Biochemist: Which surface of TusB, a sulfurtransferase complex subunit from Methanothrix, does this antibody Fv cover?

The target is: MINSDLRVQETESRNAEDSKRHIFLLTKPPGSERTKLCLRLVERTEDAVLYLAGDGVFNLLGDSLDVLAATMQSPVRIYACREDMQARGVKSAGKATVLDDFYDRMVADMMDERNKAYSF

The starting antibody is: VH: QVQLVQSGAEVKKPGASVKVSCKASGYNITDYPTNWMRQAPGQGLEWMGWIVPLAGKTTYADKFQGRVTFTLDTSISTAYMELSRLRSDDTAVYYCARFSEELIWLPNLVIWGQGTLVTVSS VL: DVVMTQSPLSLPVTLGQPASISCRSSQSFLRSDGNTGLHWYLQKPGQSPQLLIYEVSNRASGVPDRFSGSGSGTDFTLKISRVEAEDVGVYYCMQARKYPLTFGQGTKLEIK

Here is the predicted structure of the unmutated complex.
Amino acid sequence: MINSDLRVQETESRNAEDSKRHIFLLTKPPGSERTKLCLRLVERTEDAVLYLAGDGVFNLLGDSLDVLAATMQSPVRIYACREDMQARGVKSAGKATVLDDFYDRMVADMMDERNKAYSF
Amino acid sequence: QVQLVQSGAEVKKPGASVKVSCKASGYNITDYPTNWMRQAPGQGLEWMGWIVPLAGKTTYADKFQGRVTFTLDTSISTAYMELSRLRSDDTAVYYCARFSEELIWLPNLVIWGQGTLVTVSS
Amino acid sequence: DVVMTQSPLSLPVTLGQPASISCRSSQSFLRSDGNTGLHWYLQKPGQSPQLLIYEVSNRASGVPDRFSGSGSGTDFTLKISRVEAEDVGVYYCMQARKYPLTFGQGTKLEIK
């Protein structure tokens, strides 16, 4: 399980040409303190990918992702798990790319040594 | 069927303001940011910023900060760009544009309005 | 701001011949393994820009396969394998890696 503590990841080896891509997994609903922290980190992060799973898919409702879009310094790729959306009755995803292969793609990104991964 | 239709050409004097409209059809304007660009005659394209609908948040490129305002009227599916204190070097074609559905938050501007020529002359 | 520099700025080409347009960024687009937020547009005379290539090498819907994109880091290239009359216009690269979004100066392609 990858820890949300950003400082723990300082010991990785580095390819001089590739920067770190930052993979954020968000499983908490809007209003959670962990959600607030996640989105603040994402908005300040260059080359970020945001995966919405579990209760994190509730962030597709309301304006949380619109606020992120307005405050982010670089574009963010946002993916949502179709299965988790269906389980929760979340139907609209105009703010994220909905994936059928969500967990396969997320795990591949999180396990890539060139990336840093964060769970919330 | 998805399209952006802009208001017609404008001629303005220095110091005035101009307000360009951009009417969306074929989609819900509240689902996508609306981007604004301009293109001076014989010159390249320049991104002015965007408005994010539900949050009502705007981002302006530094060059335009303080002179440009983006607004939405969701009841008529229309975005607006107002540029104040016009100078002759603001003469340009102004465009609104939207991202693709597949890359909704990546700015690969796919749907463009037809452009609005704004001429600033004395 | 990320500065995008295109060359050449003017490109006269004989029909049926290949064409190549270079775009260089002032900052590295950091990933060598994929999508970098580098796009190509064509603005035909009297028209709005239209997307040709997104994320370096992916052709937009309806774009002929004679158009291809490549590159990484700071150097990117658009190629047309056989220029046709309908390809006339100004080509722009655009970076979408950082805000503000920035375009190259444009390359005007004309038929000789």

Structural biologist: The heavy chain covers the target's helix from Asp66 to Thr71 and the loop around Gly94. The light chain meets a charged patch including Arg21, Glu46, Asp47 and Arg114, and both reach Pro75 and Arg77. Numbering is sequential along each chain, and residues without a chain label are the target's. All structures and binding changes here are computed, and none is confirmed by measurement.

Biochemist: Heavy-chain Val52 rests on Asp66, Ala69 and Ala70, heavy-chain Glu102 makes a backbone hydrogen bond to Thr97, and light-chain Tyr99 lies along Met72 to Pro75. Any binding benefit from heavy-chain V52G/E102S with light-chain Y99M?

Structural biologist: None, the combination is a predicted liability. The variant has no reliable pose, so its contacts are unknown. Lost packing may matter, but no single mutation can be blamed.

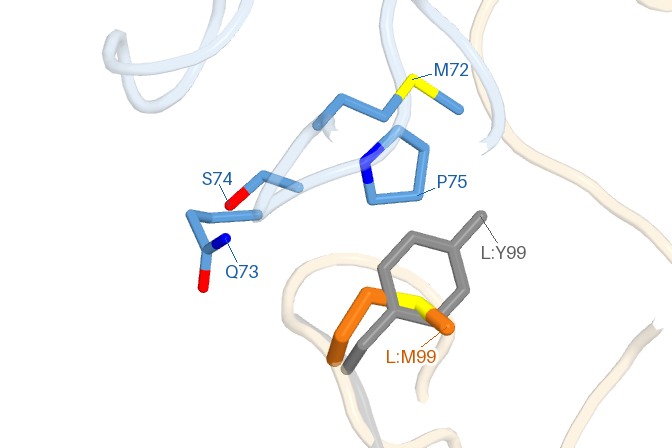
Light-chain Y99M is overlaid on the earlier pose beside Met72 to Pro75, with the old side chain gray, the new one orange and target residues blue. Each close-up shows one of several predicted models, with close polar atoms joined by dashes; only those that persist from model to model count as bonds in the text.

Biochemist: Is binding preserved, improved or reduced following heavy-chain V52Y alone, replacing that valine on the helix?

Structural biologist: Preserved, by prediction. Tyrosine hydrogen-bonds to Asp66 but leaves Ala69 and Ala70, probably an even trade. Valine stays.

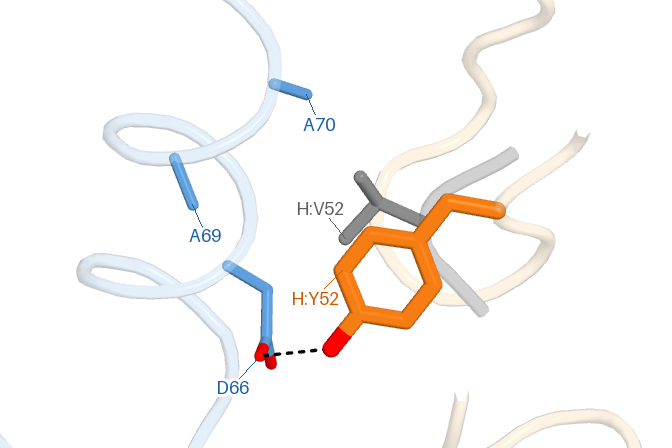
Heavy-chain V52Y is shown with Asp66, Ala69 and Ala70.

Biochemist: Heavy-chain Leu54 touches Asp66. Light-chain Arg31 hydrogen-bonds to Ser19 and Asn115, near Arg21 and Arg114, while light-chain Gly37 has no consistent partner. Claim: heavy-chain L54R with light-chain R31G/G37Y beats the running best. Agree or disagree?

Structural biologist: Agree, it is predicted to bind better and becomes the running best. Heavy-chain Arg54 keeps the Asp66 contact and forms a salt bridge with Asp63. Light-chain Tyr37 grazes Pro75 and Arg77, while light-chain Gly31 gives up the arginine's hydrogen bonds. The mutations arrive together, so none earns individual credit.

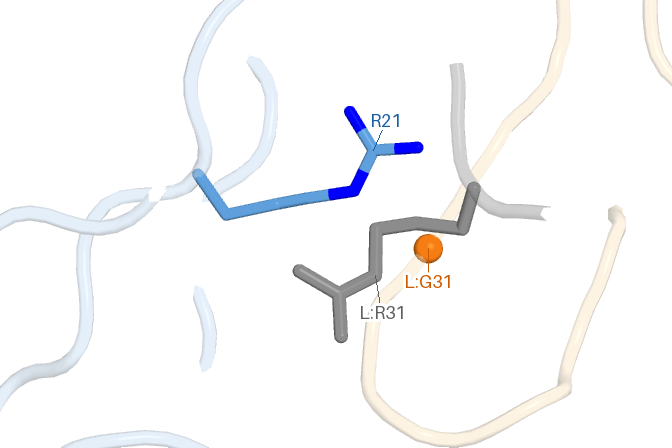
Light-chain R31G is shown near Arg21, with the old binder overlaid on the new pose.

Biochemist: Light-chain Arg97 now has a salt bridge with Asp47 and a backbone hydrogen bond to Ser74. Compared with the running best, does R97Y improve binding?

Structural biologist: No, predicted binding is on a par, so arginine stays. Tyrosine keeps the backbone bond and lies against Glu46 and Asp47, which may offset the lost charge pair.

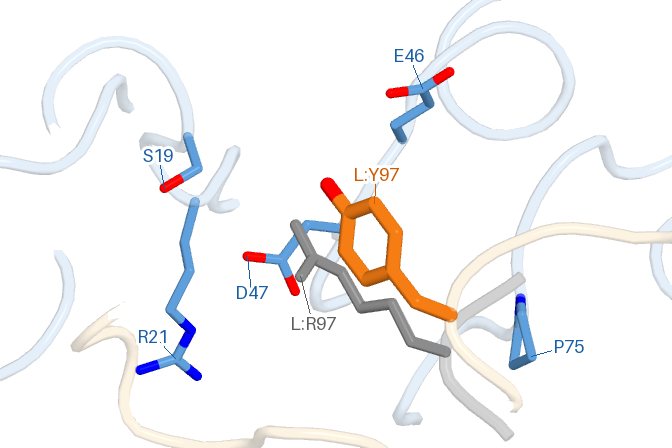
Light-chain R97Y is shown with Glu46, Asp47 and Pro75.

Biochemist: Heavy-chain Pro107, in CDR-H3, sits against Pro75. Should I expect P107H to boost binding?

Structural biologist: No, expect a decline. Histidine still meets Pro75, but light-chain Arg97 loses its bond to Ser74. The compact, rigid proline probably helps seat the neighbouring loops.

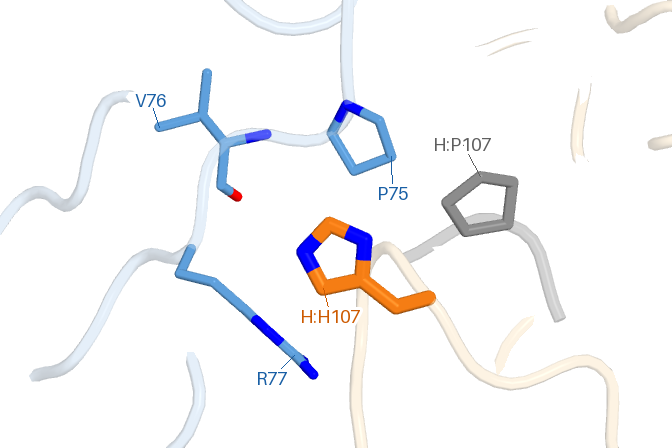
Heavy-chain P107H is shown with Pro75, Val76 and Arg77.

Biochemist: Light-chain Gly31 only brushes Arg21. So if I introduce G31D, does binding go down?

Structural biologist: No, it holds steady in the prediction. Aspartate touches Asp18, a like charge, and forms no salt bridge. Its neighbours gain hydrogen bonds to Asp47 and Arg77, apparently without net benefit, so the mutation is left out.

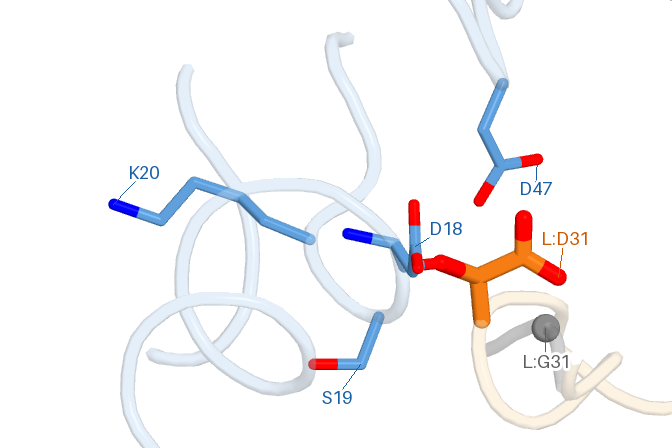
Light-chain G31D is shown near Asp18, Ser19 and Lys20, with the old binder overlaid on the new pose.

Biochemist: Heavy-chain Trp105 contacts Asp66, Ala69, Ile78 and Lys95, and hydrogen-bonds to the Lys95 backbone. Any binding benefit from W105Y?

Structural biologist: Yes, a large predicted benefit, making this the running best. Tyrosine stays against Asp66 and Ala69 and hydrogen-bonds to Asp66. Heavy-chain Ile104 gains a backbone-to-backbone bond with Gly94, and light-chain Tyr37 a hydrogen bond to Arg77. A hydroxyl suits the carboxylate, and the smaller ring plausibly lets the loop settle.

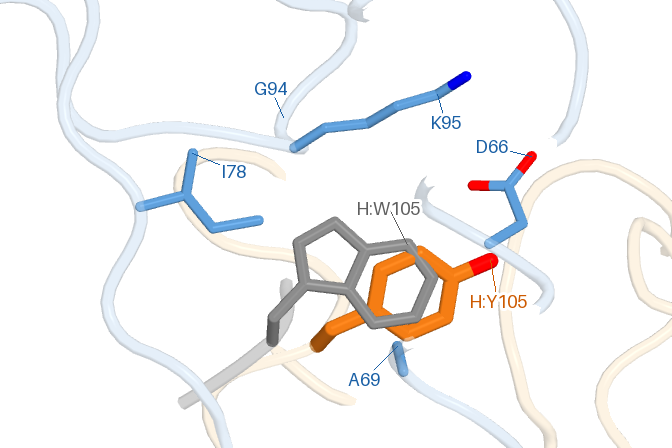
Heavy-chain W105Y is shown with Asp66, Ala69, Ile78, Gly94 and Lys95.

Biochemist: Light-chain Ala96 scarcely reaches Pro75. Is binding preserved, improved or reduced following A96G?

Structural biologist: Preserved, as modelled. Glycine makes equally faint contact, so the methyl group seems to add little. Alanine remains.

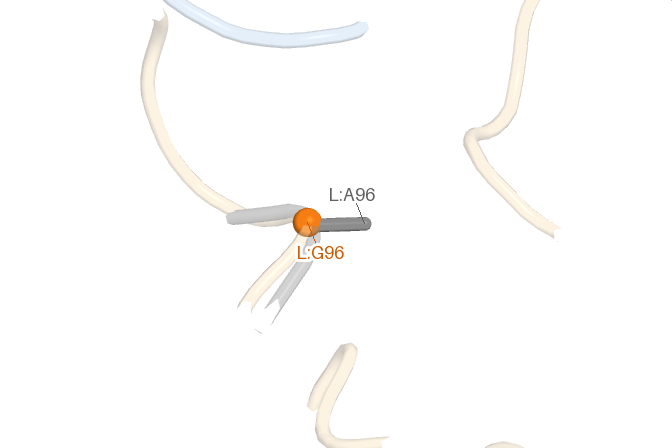
Light-chain A96G is shown with no target residue near enough to draw.

Biochemist: Light-chain Gly31 now has no lasting contact. Claim: G31R, restoring the starting residue, gives a better binder than the running best. Agree or disagree?

Structural biologist: Agree, computed binding improves, and the mutation is carried forward. Arginine hydrogen-bonds to Asn115 and the backbones of Ser19 and Arg114, while light-chain Asp33 regains a salt bridge with Arg114. These bonds apparently outweigh repulsion from Arg21 and Arg114, suggesting that the earlier combination gains despite its glycine.

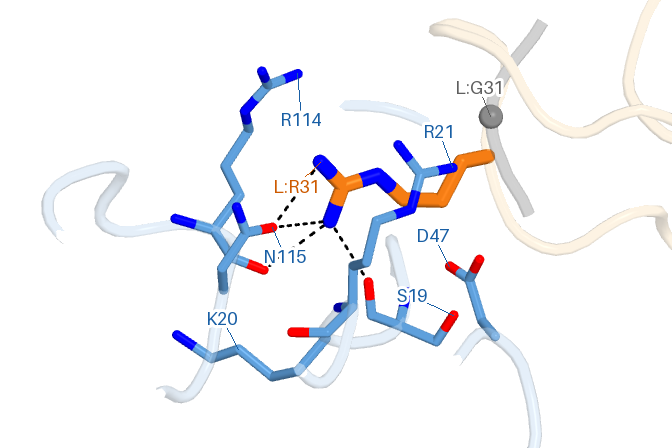
Light-chain G31R is shown with Ser19, Arg21, Arg114 and Asn115, the old binder overlaid on the new pose.

Biochemist: Heavy-chain Ile104 leans on Gly94, and their backbones are hydrogen-bonded. Against the running best, does the I104D version bind better?

Structural biologist: No, predicted binding declines sharply. Aspartate loses that bond and merely skims Gly94 to Thr97. A carboxylate is costly to pull out of water, and probably finds no compensation here.

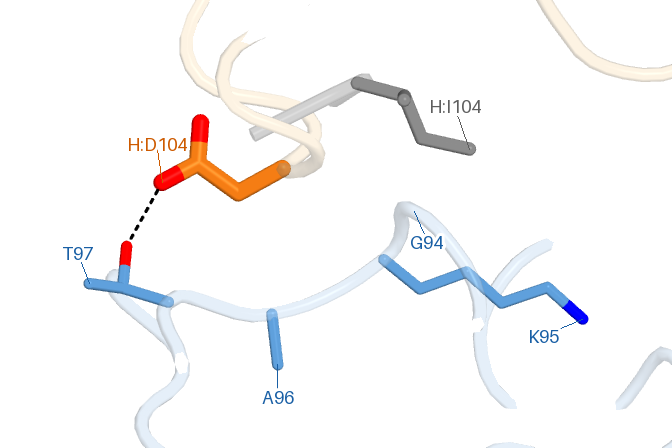
Heavy-chain I104D is shown beside Gly94 to Thr97, with the old binder overlaid on the new pose.

Biochemist: Light-chain Lys98 forms a salt bridge with Glu46. Should I expect K98G to boost binding?

Structural biologist: No, expect no change, so lysine stays. The bridge goes, as do neighbouring backbone bonds to Gln73 and Ser74. A new salt bridge between heavy-chain Arg54 and Asp66 may compensate, though the contacts don't fully explain the tolerance.

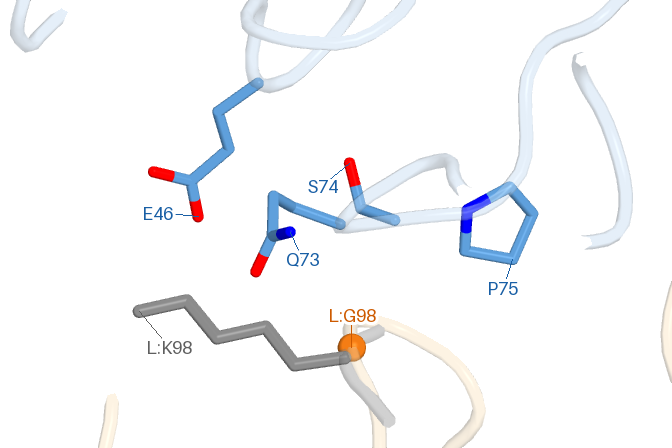
Light-chain K98G is shown with Glu46, Gln73, Ser74 and Pro75.

Biochemist: Light-chain Gly34 makes a backbone hydrogen bond to Arg21. If I introduce G34L, does binding go down?

Structural biologist: No, it is predicted to hold steady. Leucine keeps the bond and rests against Arg21 and Arg77, but light-chain Asp33 loses its backbone bond to Arg21, perhaps cancelling the gain. Glycine is kept.

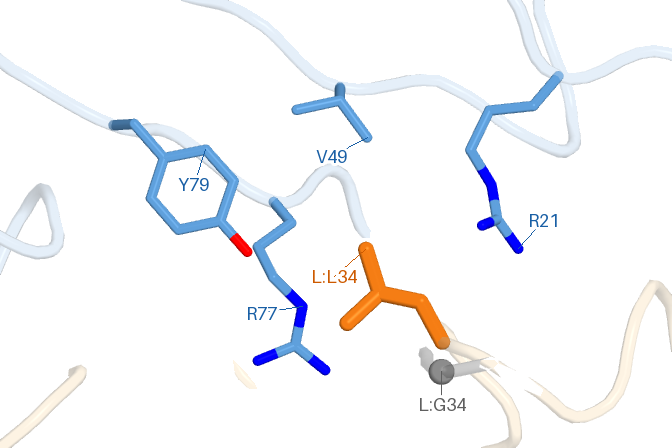
Light-chain G34L is shown with Arg21, Val49, Arg77 and Tyr79.

Biochemist: Heavy-chain Trp50, in CDR-H2, covers Ala69. Any binding benefit from W50R?

Structural biologist: None, it is modelled as a liability. Arginine hydrogen-bonds to the backbones of Ala69 and Ala70, but this nonpolar spot likely prefers an aromatic ring to a charge.

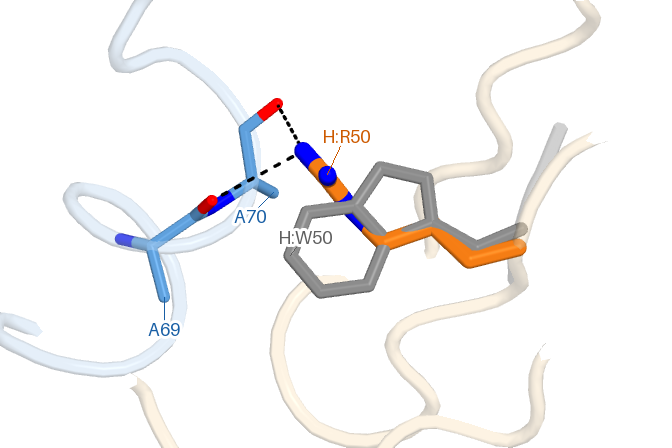
Heavy-chain W50R is shown with Ala69 and Ala70.

Biochemist: Light-chain Leu30 lies against Glu46 and Asp47. Is binding preserved, improved or reduced following L30I?

Structural biologist: Preserved, by prediction, and leucine stays. Isoleucine keeps both contacts and adds Ser19, so the two isomers seem to fill the space similarly.

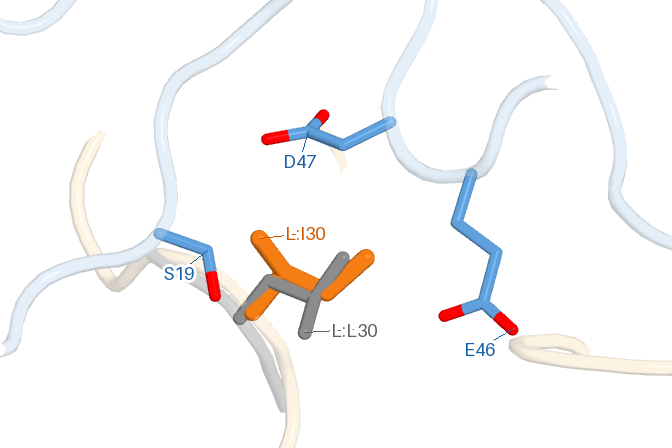
Light-chain L30I is shown with Ser19, Glu46 and Asp47.

Biochemist: Which design is best overall?

Structural biologist: The one with heavy-chain L54R/W105Y and light-chain G37Y. It is predicted to bind far better than the start, with a confidently modelled interface.

Its sequence is: VH: QVQLVQSGAEVKKPGASVKVSCKASGYNITDYPTNWMRQAPGQGLEWMGWIVPRAGKTTYADKFQGRVTFTLDTSISTAYMELSRLRSDDTAVYYCARFSEELIYLPNLVIWGQGTLVTVSS VL: DVVMTQSPLSLPVTLGQPASISCRSSQSFLRSDGNTYLHWYLQKPGQSPQLLIYEVSNRASGVPDRFSGSGSGTDFTLKISRVEAEDVGVYYCMQARKYPLTFGQGTKLEIK

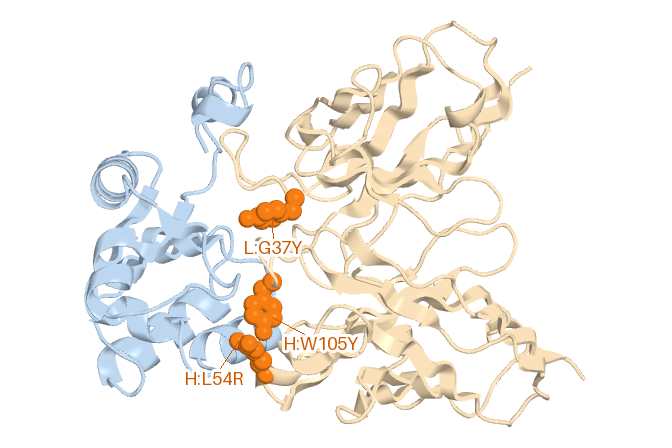
The final complex shows the target in pale blue, the binder in pale orange and side chains differing from the start as orange spheres.

Biochemist: So what does this target want from a binder?

Structural biologist: The predictions favor a closely fitting CDR-H3, with heavy-chain Tyr105 offering a hydroxyl to Asp66, nonpolar heavy-chain Ile104 against Gly94, and compact heavy-chain Pro107 on Pro75. They also favor aromatic heavy-chain Trp50 over Ala69 and a long hydrogen-bond donor, light-chain Arg31, even among positive charges. Heavy-chain Arg54 and light-chain Tyr37 are supported only in combination.

Light-chain positions 30, 34, 96, 97 and 98 tolerate the substitutions tried. The predictions argue against aspartate at heavy-chain 104, arginine at heavy-chain 50, histidine at heavy-chain 107, and trimming heavy-chain 52 and 102 together with light-chain 99. Extra hydrogen bonds do not reliably repay the loss of nonpolar packing.